# Pairing a Small Binder with an Edge Strand of a Tapeworm C2 Domain

## The target and its site

The target is a C2 domain-containing protein from the tapeworm Taenia asiatica. C2 domains are compact β-sandwich folds, many of which bind membranes.

Target sequence: MQPGPNPFRAPIILNVYIKYDERKQALDVLVRNLQNTPLNRKVRVNTKFLLPTCPQLMENKKLLKRFRSRERCSDGVVIVDARRTSKKRGPNPHFNEDFHFTPLIARDVKMGKLIFEIYEVKKKHKSFLGTIELCGSEIELKCDMAYSLYLHNPTAPRLRRRRHHRHRRRRHRRHHRTVSDL

The binder is a minibinder of 68 residues, and its first strand and first helix face the target.

Starting design: MIKAKIVLIRVALNEKTKQYIIHFFDDKGESYKLRPKNKKEMRKIVDEALKAADKGEEYELPEEYLIK

Folding the sequences together gives this model.
């Protein structure tokens, strides 16, 4: 079977459950499972919540104790809380792991974004399968929601059209690059 | 008639109401929301969009399901 240049042929699908608990000021993310990952390969999902650096957030000491990491993004520096699942073998690994991002009031959630990084864990390194972003404004806070997030099939596009991107940060440069893939 | 080259698909299910929303995103940064009647229609719509993407073609959005 020859995969063509189809970004969605047999797409990897990430299934998550998201709810917001106002009393706990917590965005709860249940990473349920993946579909269509490589057979018998160990995969993991990193779940990250990103917040912009702004005065209101930088004065919140409880928040800063949880969001200790900083990352540079296209919009500047963000603060990050990151969680990762256990490793499970494909092609349909089930994690069923809850992550609680707290303390976040509704405004904080709306200003941030949820990022899922999906990768295969190999003996000495990781191989990224894809990244999914969900802007905070797109997260329903009043209802419990199940999301099915479809990932492009990176194998087909990479073989036919463009470079595999998404490596880790092994190099470092000061240049502002244009995104040409994805 | 609205046609778009879909590059990103998200499906959301409200667990209380059992209502689906399909979010399509095109290669120009535009997004479209659809409210299928049930899971069967949701699956059909998503499959049709995937077929168009498989052919490298634009997908014709089913206007009866579009929400503003």

Every structure and every change in binding described here comes from a computational model; none of it is a laboratory observation. Whether any of these designs really binds is unknown.

The centre of the site is a target strand, M145 to Y150. Strand 1 of the binder lies alongside it, with binder numbering rising as target numbering falls. In the starting design, the backbones of I9, V11, L13 and E15 hydrogen-bond with the backbones of target Y150, S148, A146 and D144. Between these positions, the side chain of R10 reaches target L134 and L149 and forms a salt bridge with target E138, while N14 rests against target C143 and M145. Helix 1 adds V46 against target Y150, L50 against target F8, and D54 in a salt bridge with target R9. The starting design is the first current lead, and each variant below is compared with the lead of its moment.

## The loop after strand 1, and the strand's outer half

The first variant is E15Q, in the loop that follows strand 1. It is predicted to associate with the target more readily than the starting design, so it becomes the current lead. E15 touches target Y17 and A146; Q15 keeps both and adds D144 and M145, and the backbone hydrogen bond with D144 is unchanged. Glutamine is neutral where glutamate is negative, so a likely reason is that the binder no longer sets a negative charge beside the acidic D144.

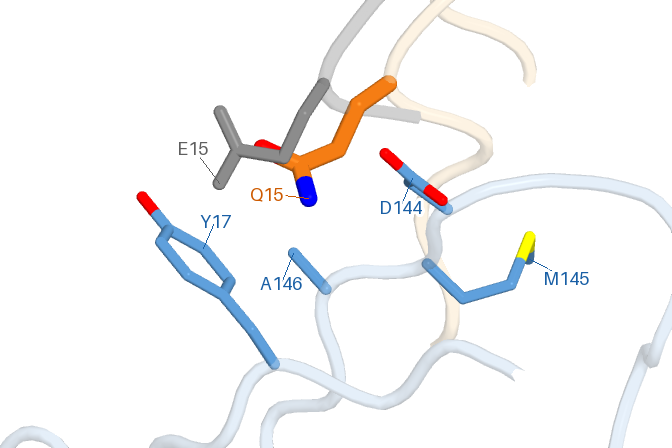
Close-up of E15Q, with the old side chain in gray, the new one in orange, and target residues Y17, D144, M145 and A146 in blue. The close-ups each come from a single predicted structure, whose polar contacts are dashed; the text counts only contacts that most of the models share.

Next comes L8R + V11I, two replacements in strand 1. What happens to predicted binding with this pair is that it goes up, and the variant is the new current lead. L8 has only a loose contact with target Y150; R8 lies loosely near F8, E133 and Y150. I11 keeps the backbone hydrogen bond with S148 and now also rests its side chain on S148 and Y150. In exchange, helix 1 loses V46 against Y150 and L50 against P11. The larger nonpolar side chain at 11 may help by covering more of Y150, but the two replacements arrive together and neither can be credited alone.

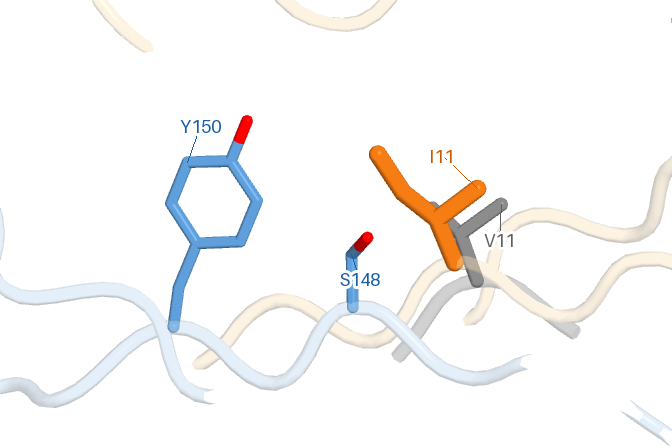
Close-up of V11I, with target residues S148 and Y150.

The third variant is L13F + Q15E + K16N, at the end of the strand and in the loop, with position 15 returning to glutamate. Note on this trio: predicted binding goes down, and the current lead stays. F13 keeps what L13 has, a backbone hydrogen bond and side-chain contact with A146. E15 loses M145 and A146 but still meets Y17 and D144. N16 gains something K16 lacks, contact with C143 and a side-chain hydrogen bond to the backbone of D144. The negative charge restored beside D144 probably contributes to the loss, though the trio does not isolate it.

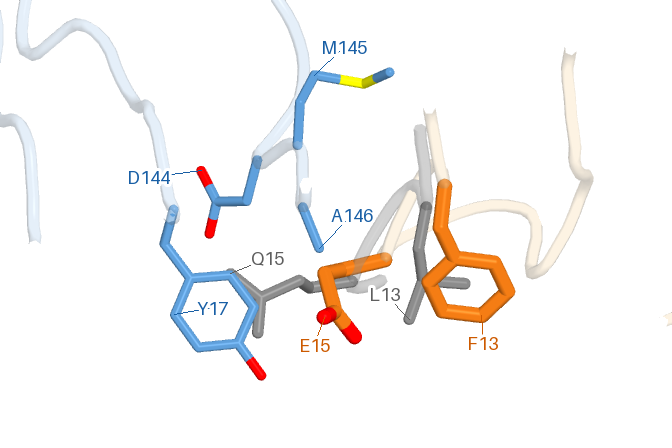
Close-up of Q15E and L13F, with target residues Y17, D144, M145 and A146.

## The helix and the middle of the strand

K55R sits near the end of helix 1. The sequence containing it is predicted to bind the target with unchanged tightness, and the lead is kept. Neither K55 nor R55 makes a lasting contact with the target, and both are positively charged, so little about the interface would be expected to change.

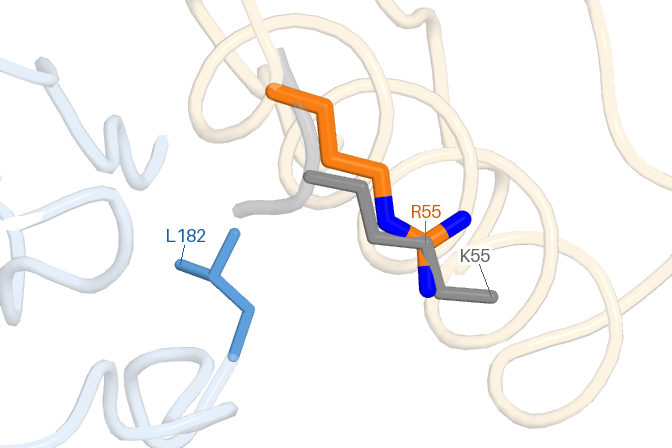
Close-up of K55R, with target residue L182.

I9V + L13F + A53F combines two strand positions with one in helix 1. This variant is predicted to associate less readily than the current lead, which remains in place. In the lead, I9 touches target F8 and Y150 and shares a backbone hydrogen bond with Y150. V9 keeps the bond and Y150 but loses F8. F53 also leaves F8, which A53 touches, and meets H152 instead. F13 again matches L13 in its contacts. Less nonpolar contact with F8 is a plausible reason for the drop, but it cannot be assigned to any one of the three.

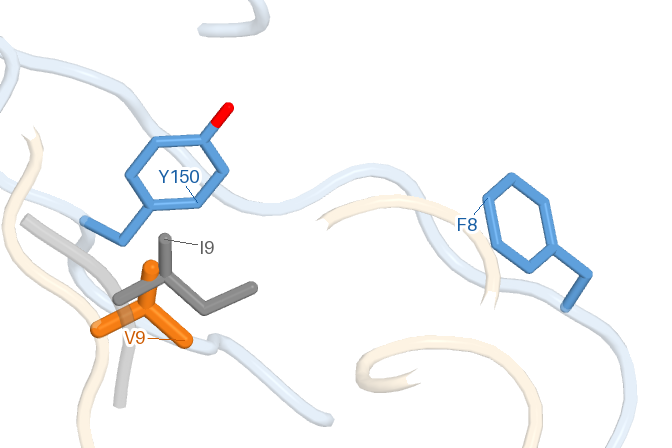
Close-up of I9V, with target residues F8 and Y150.

R10I replaces a charged residue in mid-strand with a nonpolar one. What happens to predicted binding is that it stays put, and the lead does not change. R10 touches L134, Y147 and L149 and holds the salt bridge with E138; I10 keeps only L149. Meanwhile the neighbouring R8 forms a salt bridge with E138. The likely reading is that R8 supplies the positive charge that position 10 gives up.

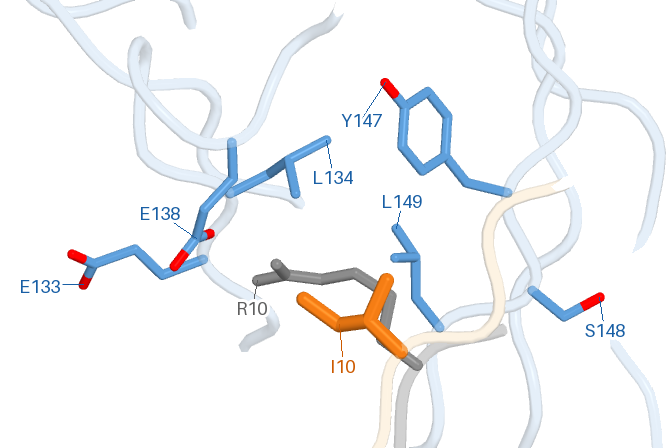
Close-up of R10I, with target residues E133, L134, E138, Y147, S148 and L149.

I11K makes the opposite kind of swap one residue along, nonpolar to charged. Note on I11K: predicted binding goes down, and the lead stands. The contact list does not show why. K11 keeps the backbone hydrogen bond with S148, still touches S148 and Y150, and even adds a side-chain hydrogen bond to Y150. One possible reason is that lysine's charge is costly to bring into a contact that isoleucine makes with a nonpolar side chain.

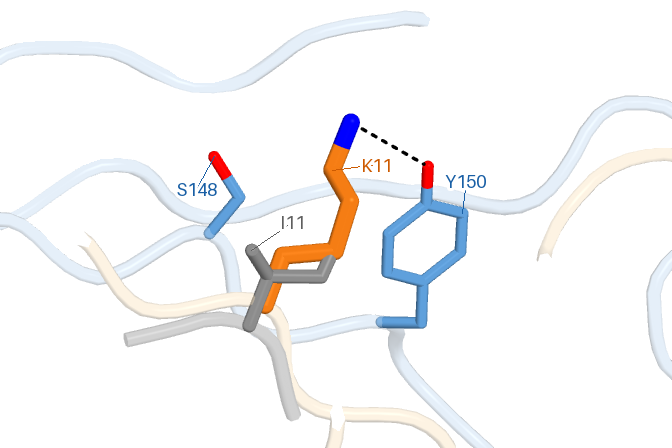
Close-up of I11K, with target residues S148 and Y150.

G56I lies in the loop just past helix 1. The sequence containing it is predicted to bind with unchanged tightness, so the lead carries on. Neither G56 nor I56 has a steady contact with the target. The binder does settle into a somewhat different placement, without a predicted gain or loss.

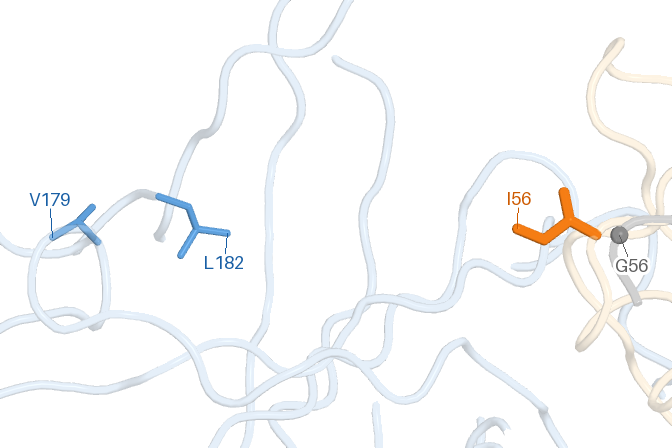
Close-up of G56I, with target residues V179 and L182.

## N14 and I9 along the strand

N14G removes a side chain near the end of strand 1. This variant is predicted to associate far less readily than the current lead, which is retained. N14 rests on C143 and M145, whereas G14 has only glancing contact with D144 and M145. Q15 next door loses A146, while V46 on the helix regains Y150. Glycine has no side chain to fill the space, which probably explains much of the fall; because this is a single replacement, the loss belongs to position 14.

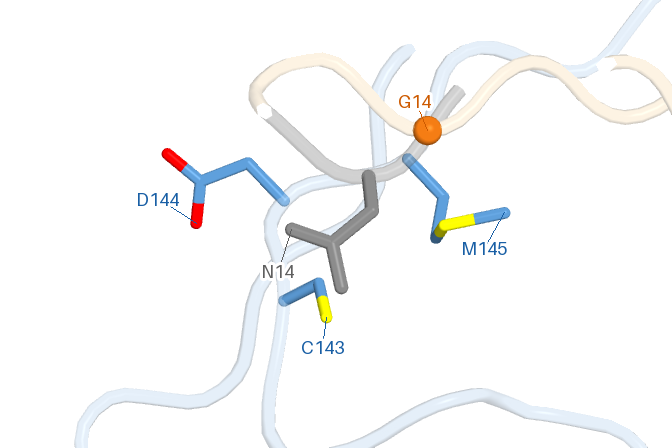
Close-up of N14G, with target residues C143, D144 and M145.

I9Q + L13F puts a polar side chain at position 9 and an aromatic one at 13. What happens to predicted binding is that it goes down, by a wide margin, and the lead remains. Q9 still touches Y150 but loses F8 and the backbone hydrogen bond with Y150. F13 keeps the contacts of L13, and Q15 loses M145. The losses around position 9 are in line with the result, but the pairing leaves the share of each replacement open.

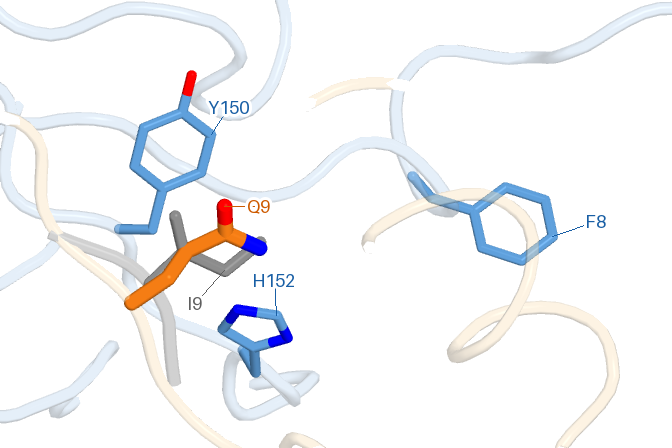
Close-up of I9Q, with target residues F8, Y150 and H152.

I9L + G56D tries a nonpolar side chain of the same size at 9, together with a negative charge in the loop after the helix. Note on this pair: predicted binding goes down, and the lead is unchanged. L9 keeps the backbone hydrogen bond and Y150 but loses F8. D56, like G56, makes no steady contact, and R10 loses Y147. The reduced nonpolar contact may matter, though the new charge at 56 is not ruled out.

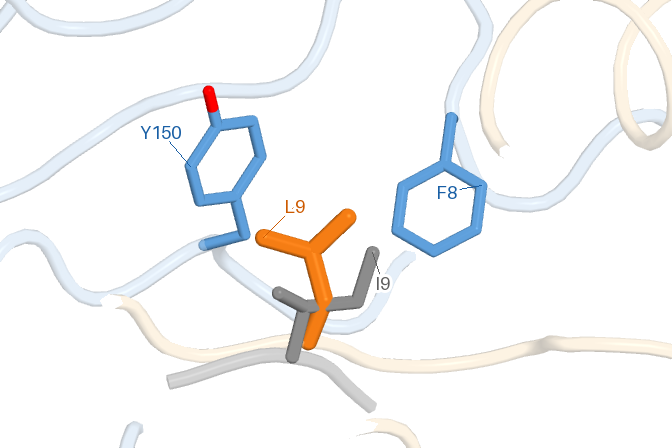
Close-up of I9L, with target residues F8 and Y150.

I9F + R43I joins a bulkier residue at 9 with the loss of a charge on helix 1. The sequence containing both is predicted to bind the target far more loosely, and the lead holds. F9 touches Y150 but loses F8 and the backbone hydrogen bond. R43 has a side-chain hydrogen bond to Y150, and I43 has no steady contact at all. R10 also loses Y147. Isoleucine cannot replace arginine's polar link to Y150, a likely part of the cost, but the two replacements are not separated.

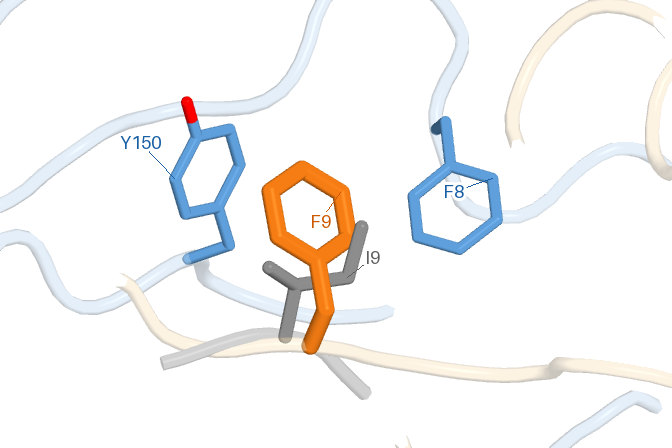
Close-up of I9F, with target residues F8 and Y150.

I9R + L13F places a long, positively charged side chain at 9. This variant is predicted to associate far less readily than the current lead, which is kept. R9 of the binder touches F8 and Y150 and adds a side-chain hydrogen bond to the backbone of F8, but the backbone hydrogen bond with Y150 is gone. F13 behaves as L13 does. Elsewhere R8 reaches H152, and F24 and A49 reach F8, while R10 loses Y147. With so many contacts gained, the list does not account for the size of the fall.

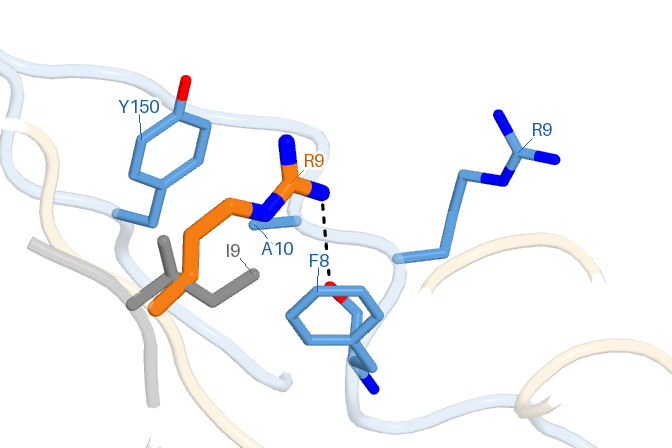
Close-up of I9R, with target residues F8, R9, A10 and Y150.

## Both sides of the strand, and the helix again

A12Y + D54H changes one strand position and one helix position. What happens to predicted binding is that it stays put, so the lead is unchanged. Y12 touches Y147, just as A12 does. H54 gives up the side-chain hydrogen bond that D54 makes to target N6 and rests on F8 instead. R10 loses Y147 and N14 loses C143. Gains and losses may simply offset each other.

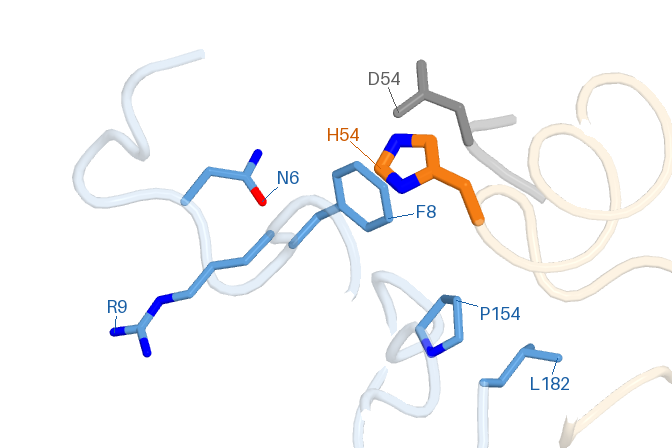
Close-up of D54H, with target residues N6, F8, R9, P154 and L182.

V7W + I9Q + R10Y places two aromatic residues and one polar residue in strand 1. Note on this trio: predicted binding goes up, and the variant becomes the current lead. V7 has only loose contact with F8 and H152, while W7 lies against P157. Q9 keeps Y150 but again loses F8 and the backbone hydrogen bond, so those losses do not by themselves prevent a gain. Y10 contacts L134, E138, Y147 and L149, and R8 takes over the salt bridge with E138. On the helix, V46 meets Y150 and L50 meets P11. Broad aromatic side chains suit a surface of nonpolar and aromatic residues, which may be the reason, but the trio does not show which replacement matters most.

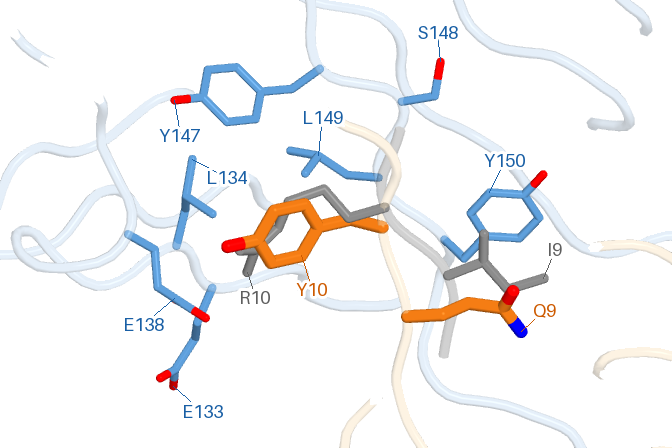
Close-up of R10Y and I9Q, with target residues E133, L134, E138, Y147, S148, L149 and Y150.

## The final design

This last variant is the overall best, and it is predicted to bind far more strongly than the starting design. It carries V7W, L8R, I9Q, R10Y, V11I and E15Q.

Final design: MIKAKIWRQYIALNQKTKQYIIHFFDDKGESYKLRPKNKKEMRKIVDEALKAADKGEEYELPEEYLIK

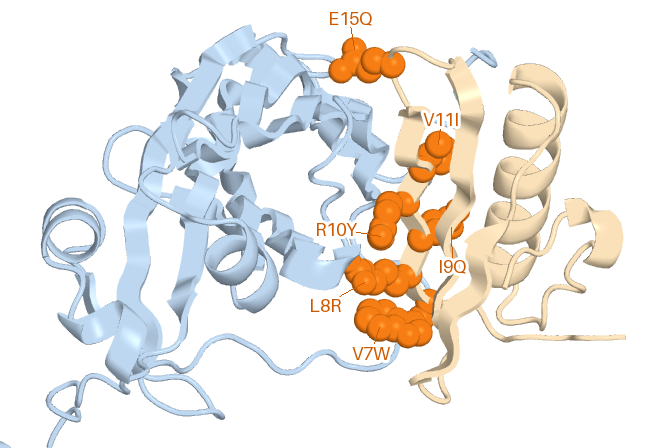
The whole final complex, with the target in pale blue, the binder in pale orange, and the side chains that differ from the starting design as orange spheres.

## What this target wants from a binder

The predictions favor a strand laid along target residues 144 to 150. In the final design, the backbones of I11, L13 and Q15 hydrogen-bond with S148, A146 and D144. The bond at position 9 is absent there, so it appears dispensable in that setting.

The clearest lessons come from single replacements. Position 15, beside D144, favors a neutral polar side chain over a negative one. Position 14 needs a real side chain against C143 and M145: asparagine serves, and glycine is strongly disfavored. Position 11 favors isoleucine over lysine against S148 and Y150. Position 10 accepts arginine or isoleucine equally when R8 is present to pair with E138, and tyrosine there belongs to the best combination.

Other lessons are weaker. Arginine at 8 and tryptophan at 7 appear only in improved combinations, where they meet E133 and E138, and P157. Phenylalanine at 13 appears only in combinations that lose ground, so leucine is the safer choice. Position 9 is unresolved: valine, leucine, phenylalanine and arginine all occur in weaker combinations, and glutamine occurs in both a much weaker one and the best one. On helix 1, nonpolar V46 and L50 support the strand by covering Y150 and P11. Positions 55 and 56 lie outside the steady contacts, and K55R and G56I change nothing there.

In short, the predictions favor nonpolar and aromatic cover over L134, Y147, L149 and Y150, a positive charge near E138, and no negative charge beside D144.